# Seventeen Questions for a Helical Interface

Picture a proline on the surface of a protein, at the start of a helix: rigid, with a flat, greasy face that a partner could rest against. Around it lie charged, polar and oily residues. What should a binder place there?

The target is an HTH lysR-type domain-containing protein from Campylobacterales; such domains typically bind DNA. The binder is a minibinder of 94 residues.

Target sequence: MNLKVKLWIENKNRNLIFGDGKNLILQYIDSTGSISETANKLSMSEDNILKHLRILEDNNSSEMVLKIQGLKKDSKASYVLTPEARMVLQTYQIYQYDINKFAQEKFKEIFKDFI

Starting binder sequence: SIEEKLKKLKKNYEEGNEKEYKKSLEEFKGSFEELLEEGKNPDVSFERKYEIAERLSKLLSQLPLEERRKFFSLIKSFAMEVFKKRKEEKKKEQ

In silico complex, binder last:
Amino acid sequence: MNLKVKLWIENKNRNLIFGDGKNLILQYIDSTGSISETANKLSMSEDNILKHLRILEDNNSSEMVLKIQGLKKDSKASYVLTPEARMVLQTYQIYQYDINKFAQEKFKEIFKDFI
Amino acid sequence: SIEEKLKKLKKNYEEGNEKEYKKSLEEFKGSFEELLEEGKNPDVSFERKYEIAERLSKLLSQLPLEERRKFFSLIKSFAMEVFKKRKEEKKKEQ
């Protein structure tokens, strides 16, 4: 048997605030500085990436990324995470780590006769 | 610098040198707490407090996952107060 855990966070109106998808978007933006590269790595459109970022910003009432202008000839912008976005990302990653660790321990305890 | 201490900590972590890792972690933690103490000083400007929050959050993101909860707990209330004030100042600019 192979335990999998899926986590997401909703607001009081049951709208998705944060989950694995938005976590990956922030991680790839942090590592690449590029919405284009993030879109490619996740097999998403850039418009979809921007839509997810807007949802995060609306729900946190703060900017999640800052655009840094590149050279005019290049026309590509670089993006950096705000400190607020970094704290949100770390909160989710710590929570995900703890829940996965607990879930694996409980899985072994409860299903010990079947594994 | 604290960034240099983090680099040393990460190298010891990757090499699996537990004794040197724990020593470098203690040295890093000391500098991390000193920077946080400066940020908590009420005489420090808001601009400096925000810079400190940014710097601490970047350092946190580079720590091994098993260490992050302790350091996150150290900075959480400070960072949230700084971010709340930043939101309030942005509202005044409108």

The proline is the target's Pro83. Glu84, Arg86, Met87, Gln90, Thr91, Gln93, Ile94, Tyr97 and Asp98 follow it along the helix, while Asn60, Ser61 and Glu63 lie to one side. The binder meets this surface with its helices 3 and 4. Helix 3 brings Tyr50, Glu54, Ser57, Lys58 and Leu60; helix 4 brings Leu65, Arg68, Arg69, Phe72, Ile75, Phe83, Arg86, Lys87 and Lys90.

Everything below, contacts and outcomes alike, is computed from predicted structures and judged at the interface; nothing is measured. Each mutant is compared with the template, the best design so far.

## 1. F72Y

Q: Phe72 sits mid-helix 4 in the binder. What if it becomes tyrosine, F72Y?

A: The mutant is predicted to improve binding, and becomes the template. Phe72 packs on the target's Met87, Thr91 and Ile94. Tyr72 keeps all three contacts and adds a hydrogen bond to Thr91. The likely reason is that tyrosine keeps the aromatic ring and adds a polar group beside a polar neighbour.

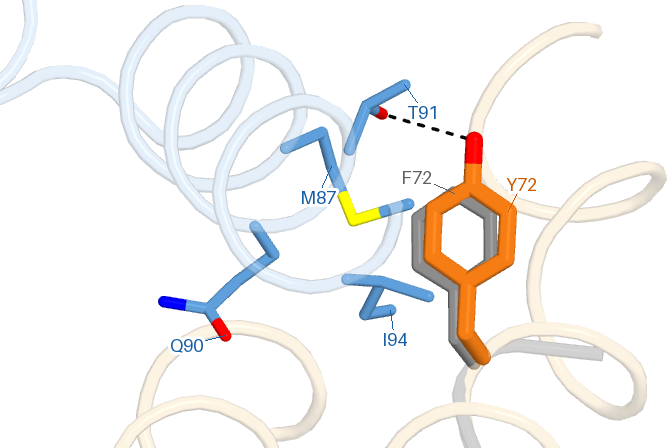
Close-up of F72Y with target residues Met87, Gln90, Thr91 and Ile94; old side chain gray, new one orange, target blue. In every panel, a dashed line is a polar contact in that particular model; the text counts only contacts that most of the models share.

## 2. E66K + R69Y

Q: Two neighbours on helix 4 change together, E66K + R69Y. Does the interface tolerate it?

A: The mutant is predicted to destabilize the complex severely, so the template stays. In the template, Glu66 packs on the target's Tyr97, while Arg69 packs on Ile94 and forms a salt bridge with Asp98. Neither new side chain settles into a reliable position. Tyrosine cannot replace arginine's charge opposite Asp98, which may contribute, but the two changes cannot be separated.

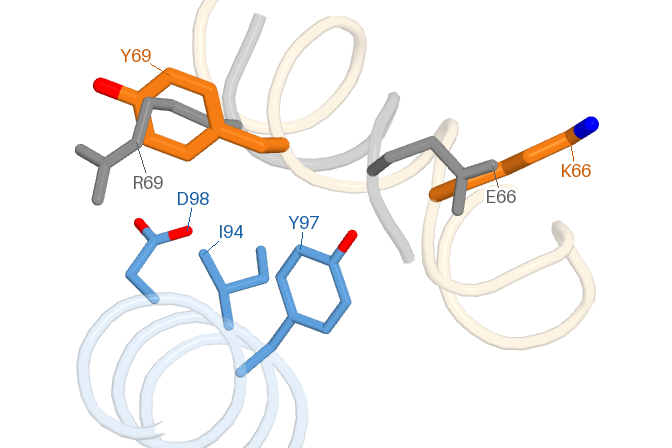
Close-up of R69Y and E66K with target residues Ile94, Tyr97 and Asp98.

## 3. Y72F + F83H

Q: Now Tyr72 returns to phenylalanine while Phe83, further along helix 4, becomes histidine: Y72F + F83H. What follows?

A: Binding is predicted to be impaired by a wide margin, and the template is kept. Tyr72 gives up its hydrogen bond to Thr91, and Phe83 its packing on the target's Pro83, Glu84 and Met87. Phe72 was already present in the starting design, so histidine is the less familiar element, but this pair alone cannot assign the blame.

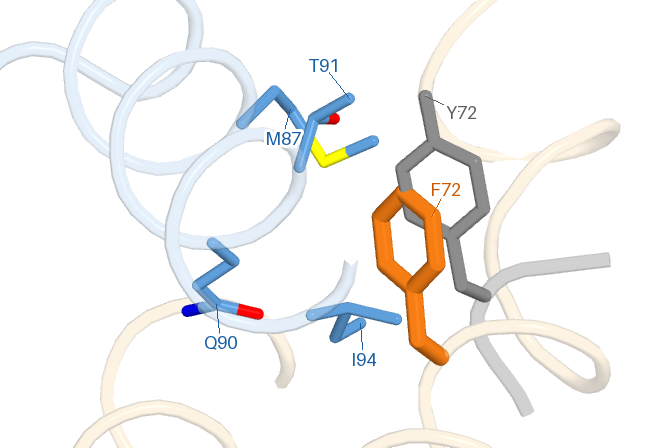
Close-up of Y72F with target residues Met87, Gln90, Thr91 and Ile94.

## 4. F83M + K87M

Q: Methionine is oily and flexible. Can it serve at two helix 4 positions at once, F83M + K87M?

A: The mutant is predicted to destabilize the complex by a large amount; the template is unchanged. Phe83 packs on Pro83, Glu84 and Met87, and Lys87 on Ser61. The model places neither methionine with confidence. Methionine keeps the oiliness of phenylalanine but not its aromatic ring, a possible factor, though the pair hides each change's share.

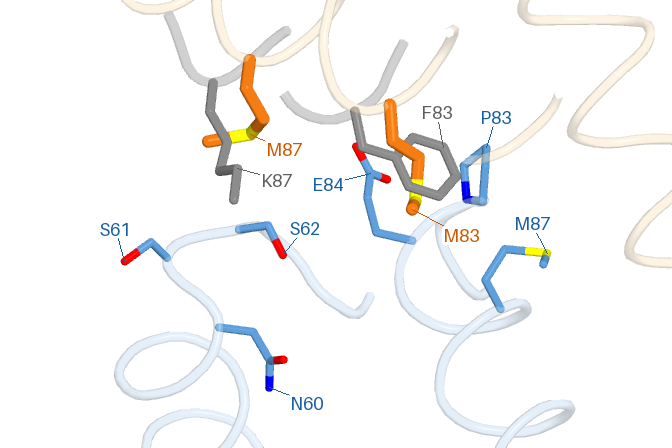
Close-up of F83M and K87M with target residues Asn60, Ser61, Ser62, Pro83, Glu84 and Met87.

## 5. R68K

Q: Arg68 on helix 4 faces two target glutamines. What if one positive side chain replaces another, R68K?

A: Binding is predicted to be about the same, and the template stays. Lys68 keeps the hydrogen bonds to Gln90 and Gln93 but loses the packing on Ile94. The preserved polar contacts probably offset that loss.

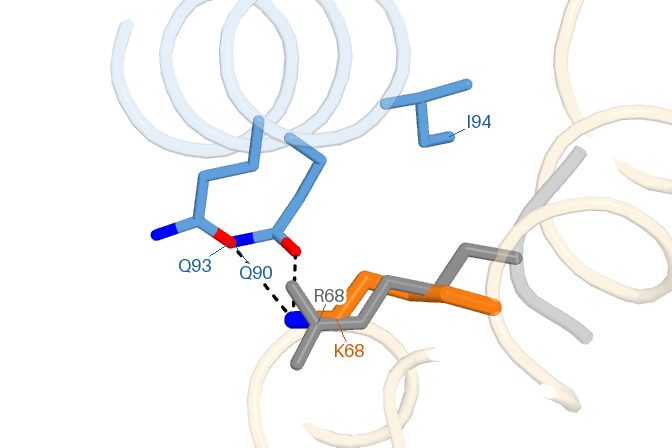
Close-up of R68K with target residues Gln90, Gln93 and Ile94.

## 6. E54D + L65Q

Q: On helix 3 an acid shortens, and at the start of helix 4 an oily residue turns polar: E54D + L65Q. Better or worse?

A: The mutant is predicted to stabilize the complex, and it becomes the template. Glu54 packs on the target's Pro83; Asp54 does too, and adds a salt bridge with Arg86. Leu65 packs on Tyr97, whereas Gln65 is modelled with only a slight contact to Gln93. The new salt bridge is a plausible source of the gain, but no mutant tests either change alone.

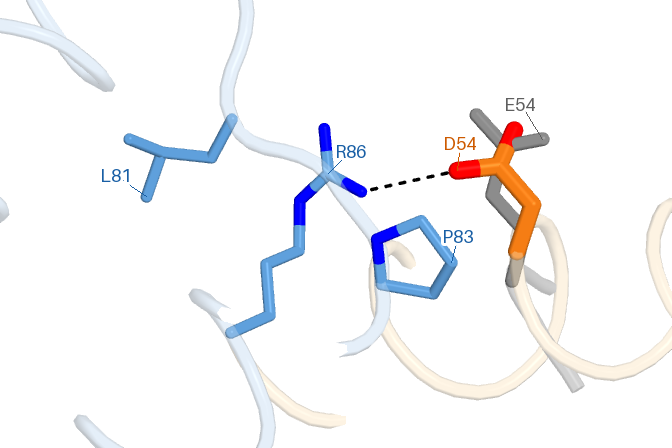
Close-up of E54D with target residues Leu81, Pro83 and Arg86.

## 7. S57D

Q: Ser57 on helix 3 lies against the target's Arg86. Would an acid do better there, S57D?

A: No: binding is predicted to be strongly impaired, and the template stands. The contacts alone look attractive, since Asp57 packs on Arg86 and Met87 and hydrogen-bonds to the backbone of Met87. Yet the salt bridge between Asp54 and Arg86 disappears. Perhaps two acids near one arginine interfere with each other, but the contacts do not fully explain so large a drop.

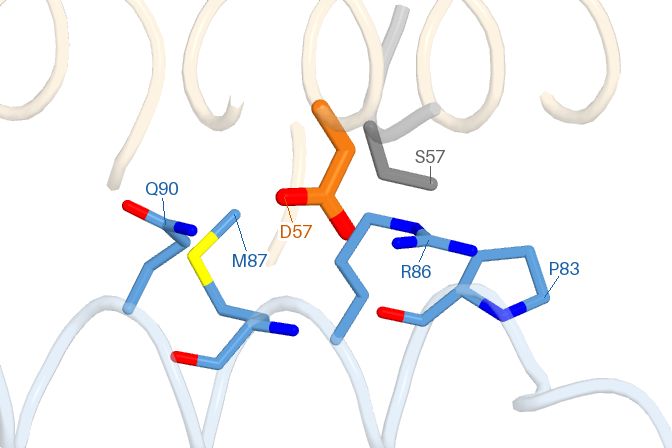
Close-up of S57D with target residues Pro83, Arg86, Met87 and Gln90.

## 8. E51Q

Q: What does removing a negative charge do at Glu51 on helix 3, E51Q?

A: The mutant is predicted to leave binding essentially unchanged, so the template remains. Neither Glu51 nor Gln51 holds a steady contact with the target, which probably explains the indifference.

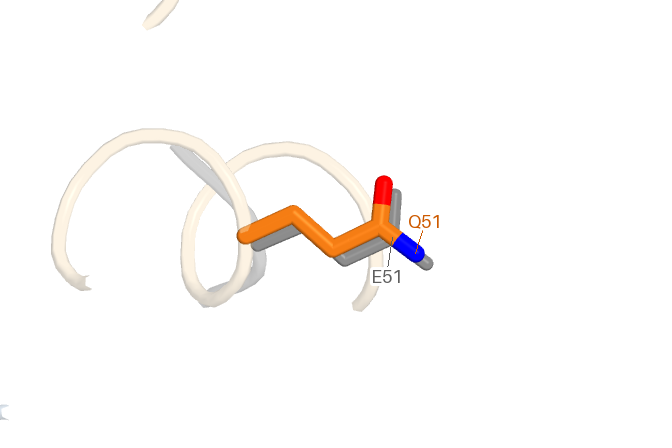
Close-up of E51Q, where no target residue is close enough to be drawn.

## 9. K87Y

Q: Lys87, late in helix 4, reaches the target's Asn60 and Ser61. What if it becomes aromatic, K87Y?

A: Predicted stability hardly moves, and the template is kept. Lys87 hydrogen-bonds to the backbone of Asn60 and packs on Ser61; Tyr87 keeps only the packing. The salt bridge between Asp54 and Arg86 is also absent from this model. The contacts suggest a loss that the outcome does not show.

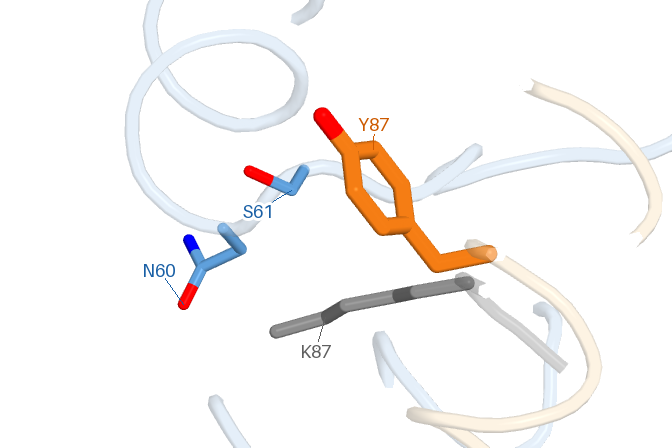
Close-up of K87Y with target residues Asn60 and Ser61.

## 10. F83V

Q: Phe83 now changes on its own, to a smaller oily residue, F83V. Is oiliness enough?

A: The mutant is predicted to destabilize the complex drastically, leaving the template in place. Phe83 covers Pro83, Glu84 and Met87, while Val83 finds no dependable position. Valine is oily but much smaller and lacks a ring, so it probably cannot cover the same surface.

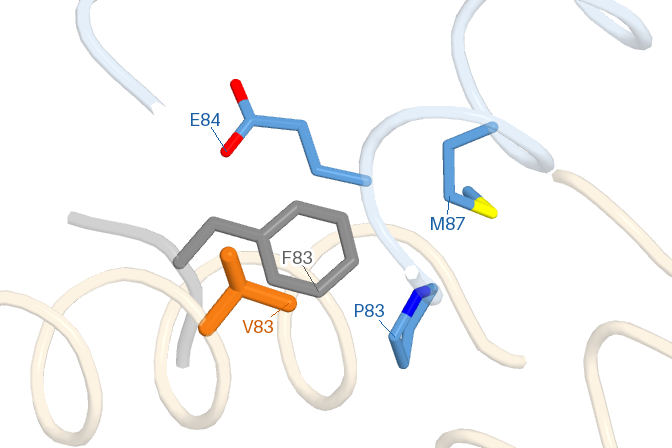
Close-up of F83V with target residues Pro83, Glu84 and Met87.

## 11. K58Q + F83K

Q: A charge leaves helix 3 and another arrives on helix 4, K58Q + F83K. How does the complex respond?

A: It is predicted to be destabilized by a large margin; the template stays. Lys58 packs on the target's Arg86 despite their like charges, and Phe83 packs on Pro83, Glu84 and Met87. Neither replacement is placed clearly. Lysine brings a charge where an aromatic ring had packed, a likely cost, but K58Q may also matter.

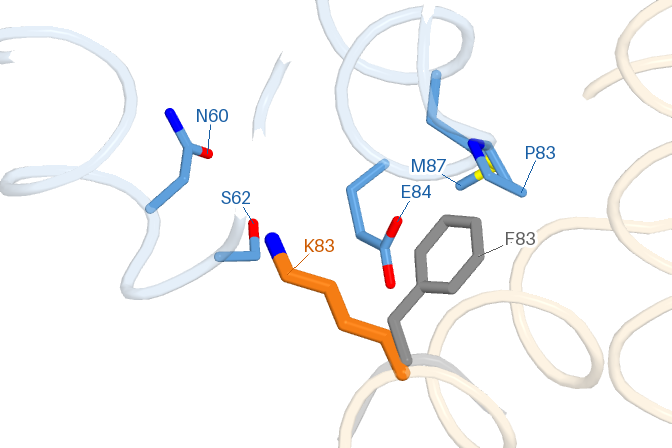
Close-up of F83K with target residues Asn60, Ser62, Pro83, Glu84 and Met87.

## 12. Y50R

Q: Tyr50 on helix 3 touches both Pro83 and the acidic Glu84. Could arginine exploit that acid, Y50R?

A: Binding is predicted to be heavily impaired, and the template is retained. Tyr50 packs on Pro83 and Glu84 and hydrogen-bonds to Glu84; Arg50 has no position the model trusts. An opposite charge apparently does not make up for the lost aromatic ring.

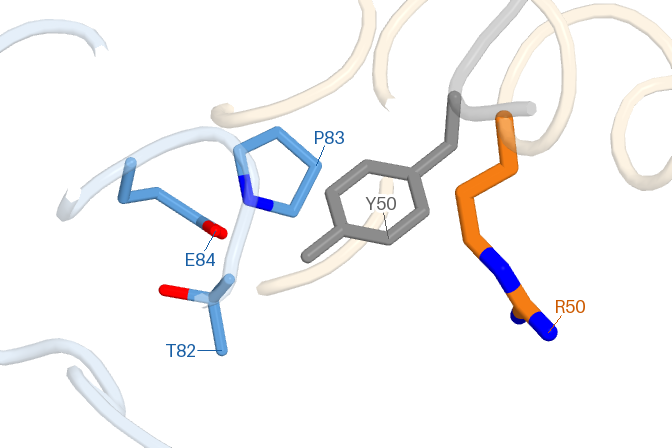
Close-up of Y50R with target residues Thr82, Pro83 and Glu84.

## 13. F83H

Q: Histidine returns to position 83, this time alone, F83H. Does it suffice to upset the interface?

A: It does: the mutant is predicted to destabilize the complex severely, and the template holds. The packing on Pro83, Glu84 and Met87 has no reliable replacement. Histidine has a ring, but a smaller and more polar one, which probably suits this oily contact poorly. The change can therefore cause a large loss without Y72F.

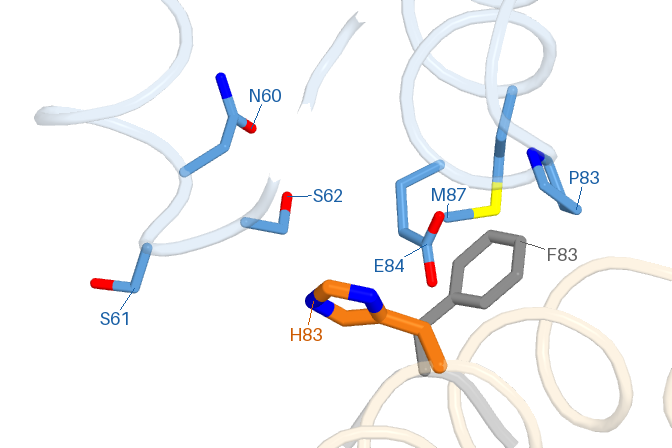
Close-up of F83H with target residues Asn60, Ser61, Ser62, Pro83, Glu84 and Met87.

## 14. Y50I + Y72E

Q: Both interface tyrosines change, one to an oily residue and one to an acid: Y50I + Y72E. What is left?

A: Very little, it seems: binding is predicted to be impaired greatly, and the template stays. Tyr50 loses its contacts with Pro83 and Glu84; Tyr72 loses its packing on Met87, Gln90, Thr91 and Ile94 and its hydrogen bond to Thr91. Two aromatic rings vanish together, a probable cause, though their shares are unknown.

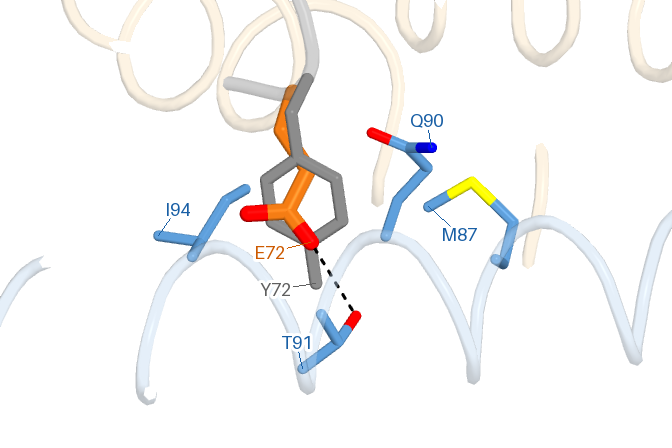
Close-up of Y72E with target residues Met87, Gln90, Thr91 and Ile94.

## 15. S57I

Q: Position 57 on helix 3 comes up again, now with an oily side chain, S57I. How does it compare with serine?

A: The mutant is predicted to improve binding, and becomes the template. Ser57 packs on Arg86 alone; Ile57 packs on Arg86 and Met87. Elsewhere Ser61 gains a contact with Gln90 and Lys76 one with Met87, while Ile75 loses its own with Met87. A larger, uncharged side chain probably suits the oily Met87.

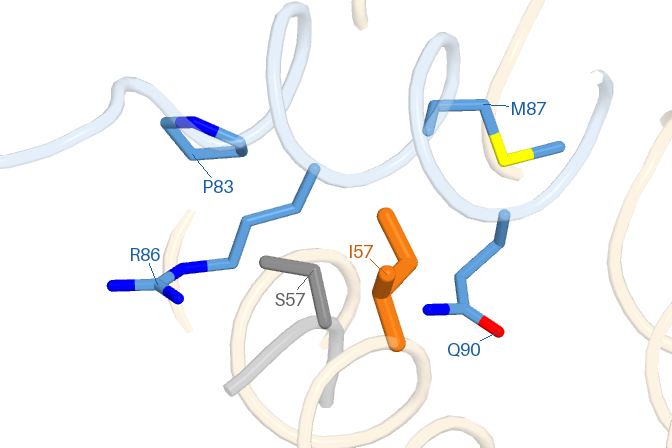
Close-up of S57I with target residues Pro83, Arg86, Met87 and Gln90.

## 16. Q65R

Q: Gln65 opens helix 4 near the target's Gln93 and Tyr97. Can a longer, charged residue take over, Q65R?

A: The complex is predicted to be strongly destabilized, so the template remains. Gln65 is now modelled with a hydrogen bond to the backbone of Gln93 and packing on Tyr97. Arg65 has no trustworthy placement. Its added size and charge are the likely problem, as both earlier residues here, leucine and glutamine, are smaller and uncharged.

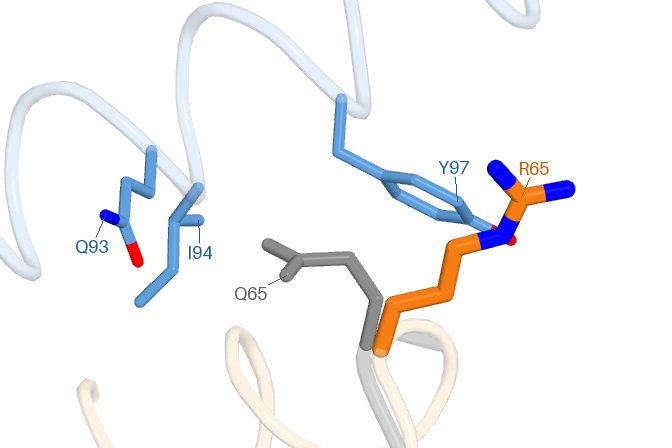
Close-up of Q65R, the variant laid onto the earlier design's pose, with target residues Gln93, Ile94 and Tyr97.

## 17. K58R

Q: Lys58 on helix 3 packs on Arg86, positive beside positive. What does another positive residue do, K58R?

A: Predicted binding stays about level, and the template is unchanged. Arg58 packs on Arg86 just as Lys58 does, with the same like charge nearby. Similar chemistry probably gives the similar result.

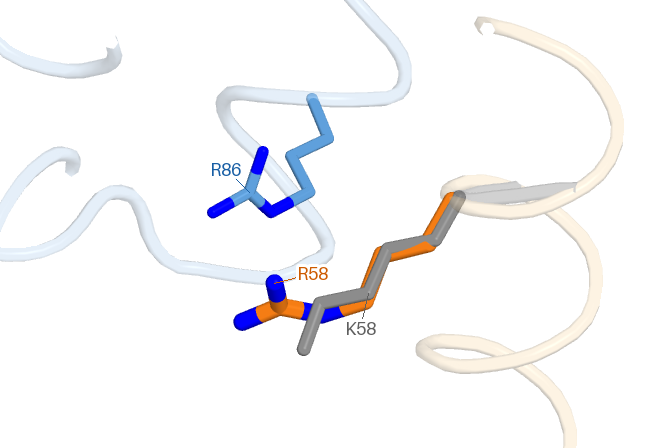
Close-up of K58R with target residue Arg86.

## What this target wants from a binder

The best design carries F72Y, E54D, L65Q and S57I, and is predicted to bind far better than the start.

Final binder sequence: SIEEKLKKLKKNYEEGNEKEYKKSLEEFKGSFEELLEEGKNPDVSFERKYEIADRLIKLLSQLPQEERRKFYSLIKSFAMEVFKKRKEEKKKEQ

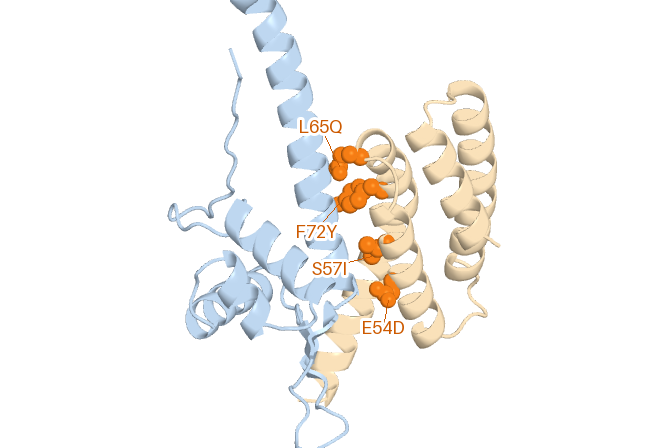
The whole final complex, target pale blue and binder pale orange, with side chains that differ from the start as orange spheres.

The predictions favor large aromatic side chains around Pro83. Phe83 is the clearest case: valine and histidine each fail alone, and methionine and lysine fail in company. Tyr50 also looks important, since arginine alone brings a large loss. At position 72 an aromatic ring works, with tyrosine preferred over phenylalanine; glutamate was tried only alongside Y50I.

Beside Arg86 and Met87, position 57 favors oily isoleucine over serine and disfavors aspartate. Asp54 with Gln65 is a favorable pair whose shares are unknown, and arginine at 65 is best avoided. Keeping Glu66 and Arg69 looks prudent, though they were changed only together.

Other positions are more forgiving. Lysine and arginine are nearly interchangeable at 58 and 68, tyrosine can stand in for lysine at 87, and glutamine for glutamate at 51. The broad lesson is to cover the oily surface with well-fitting rings first, then add polar contacts that leave that packing intact.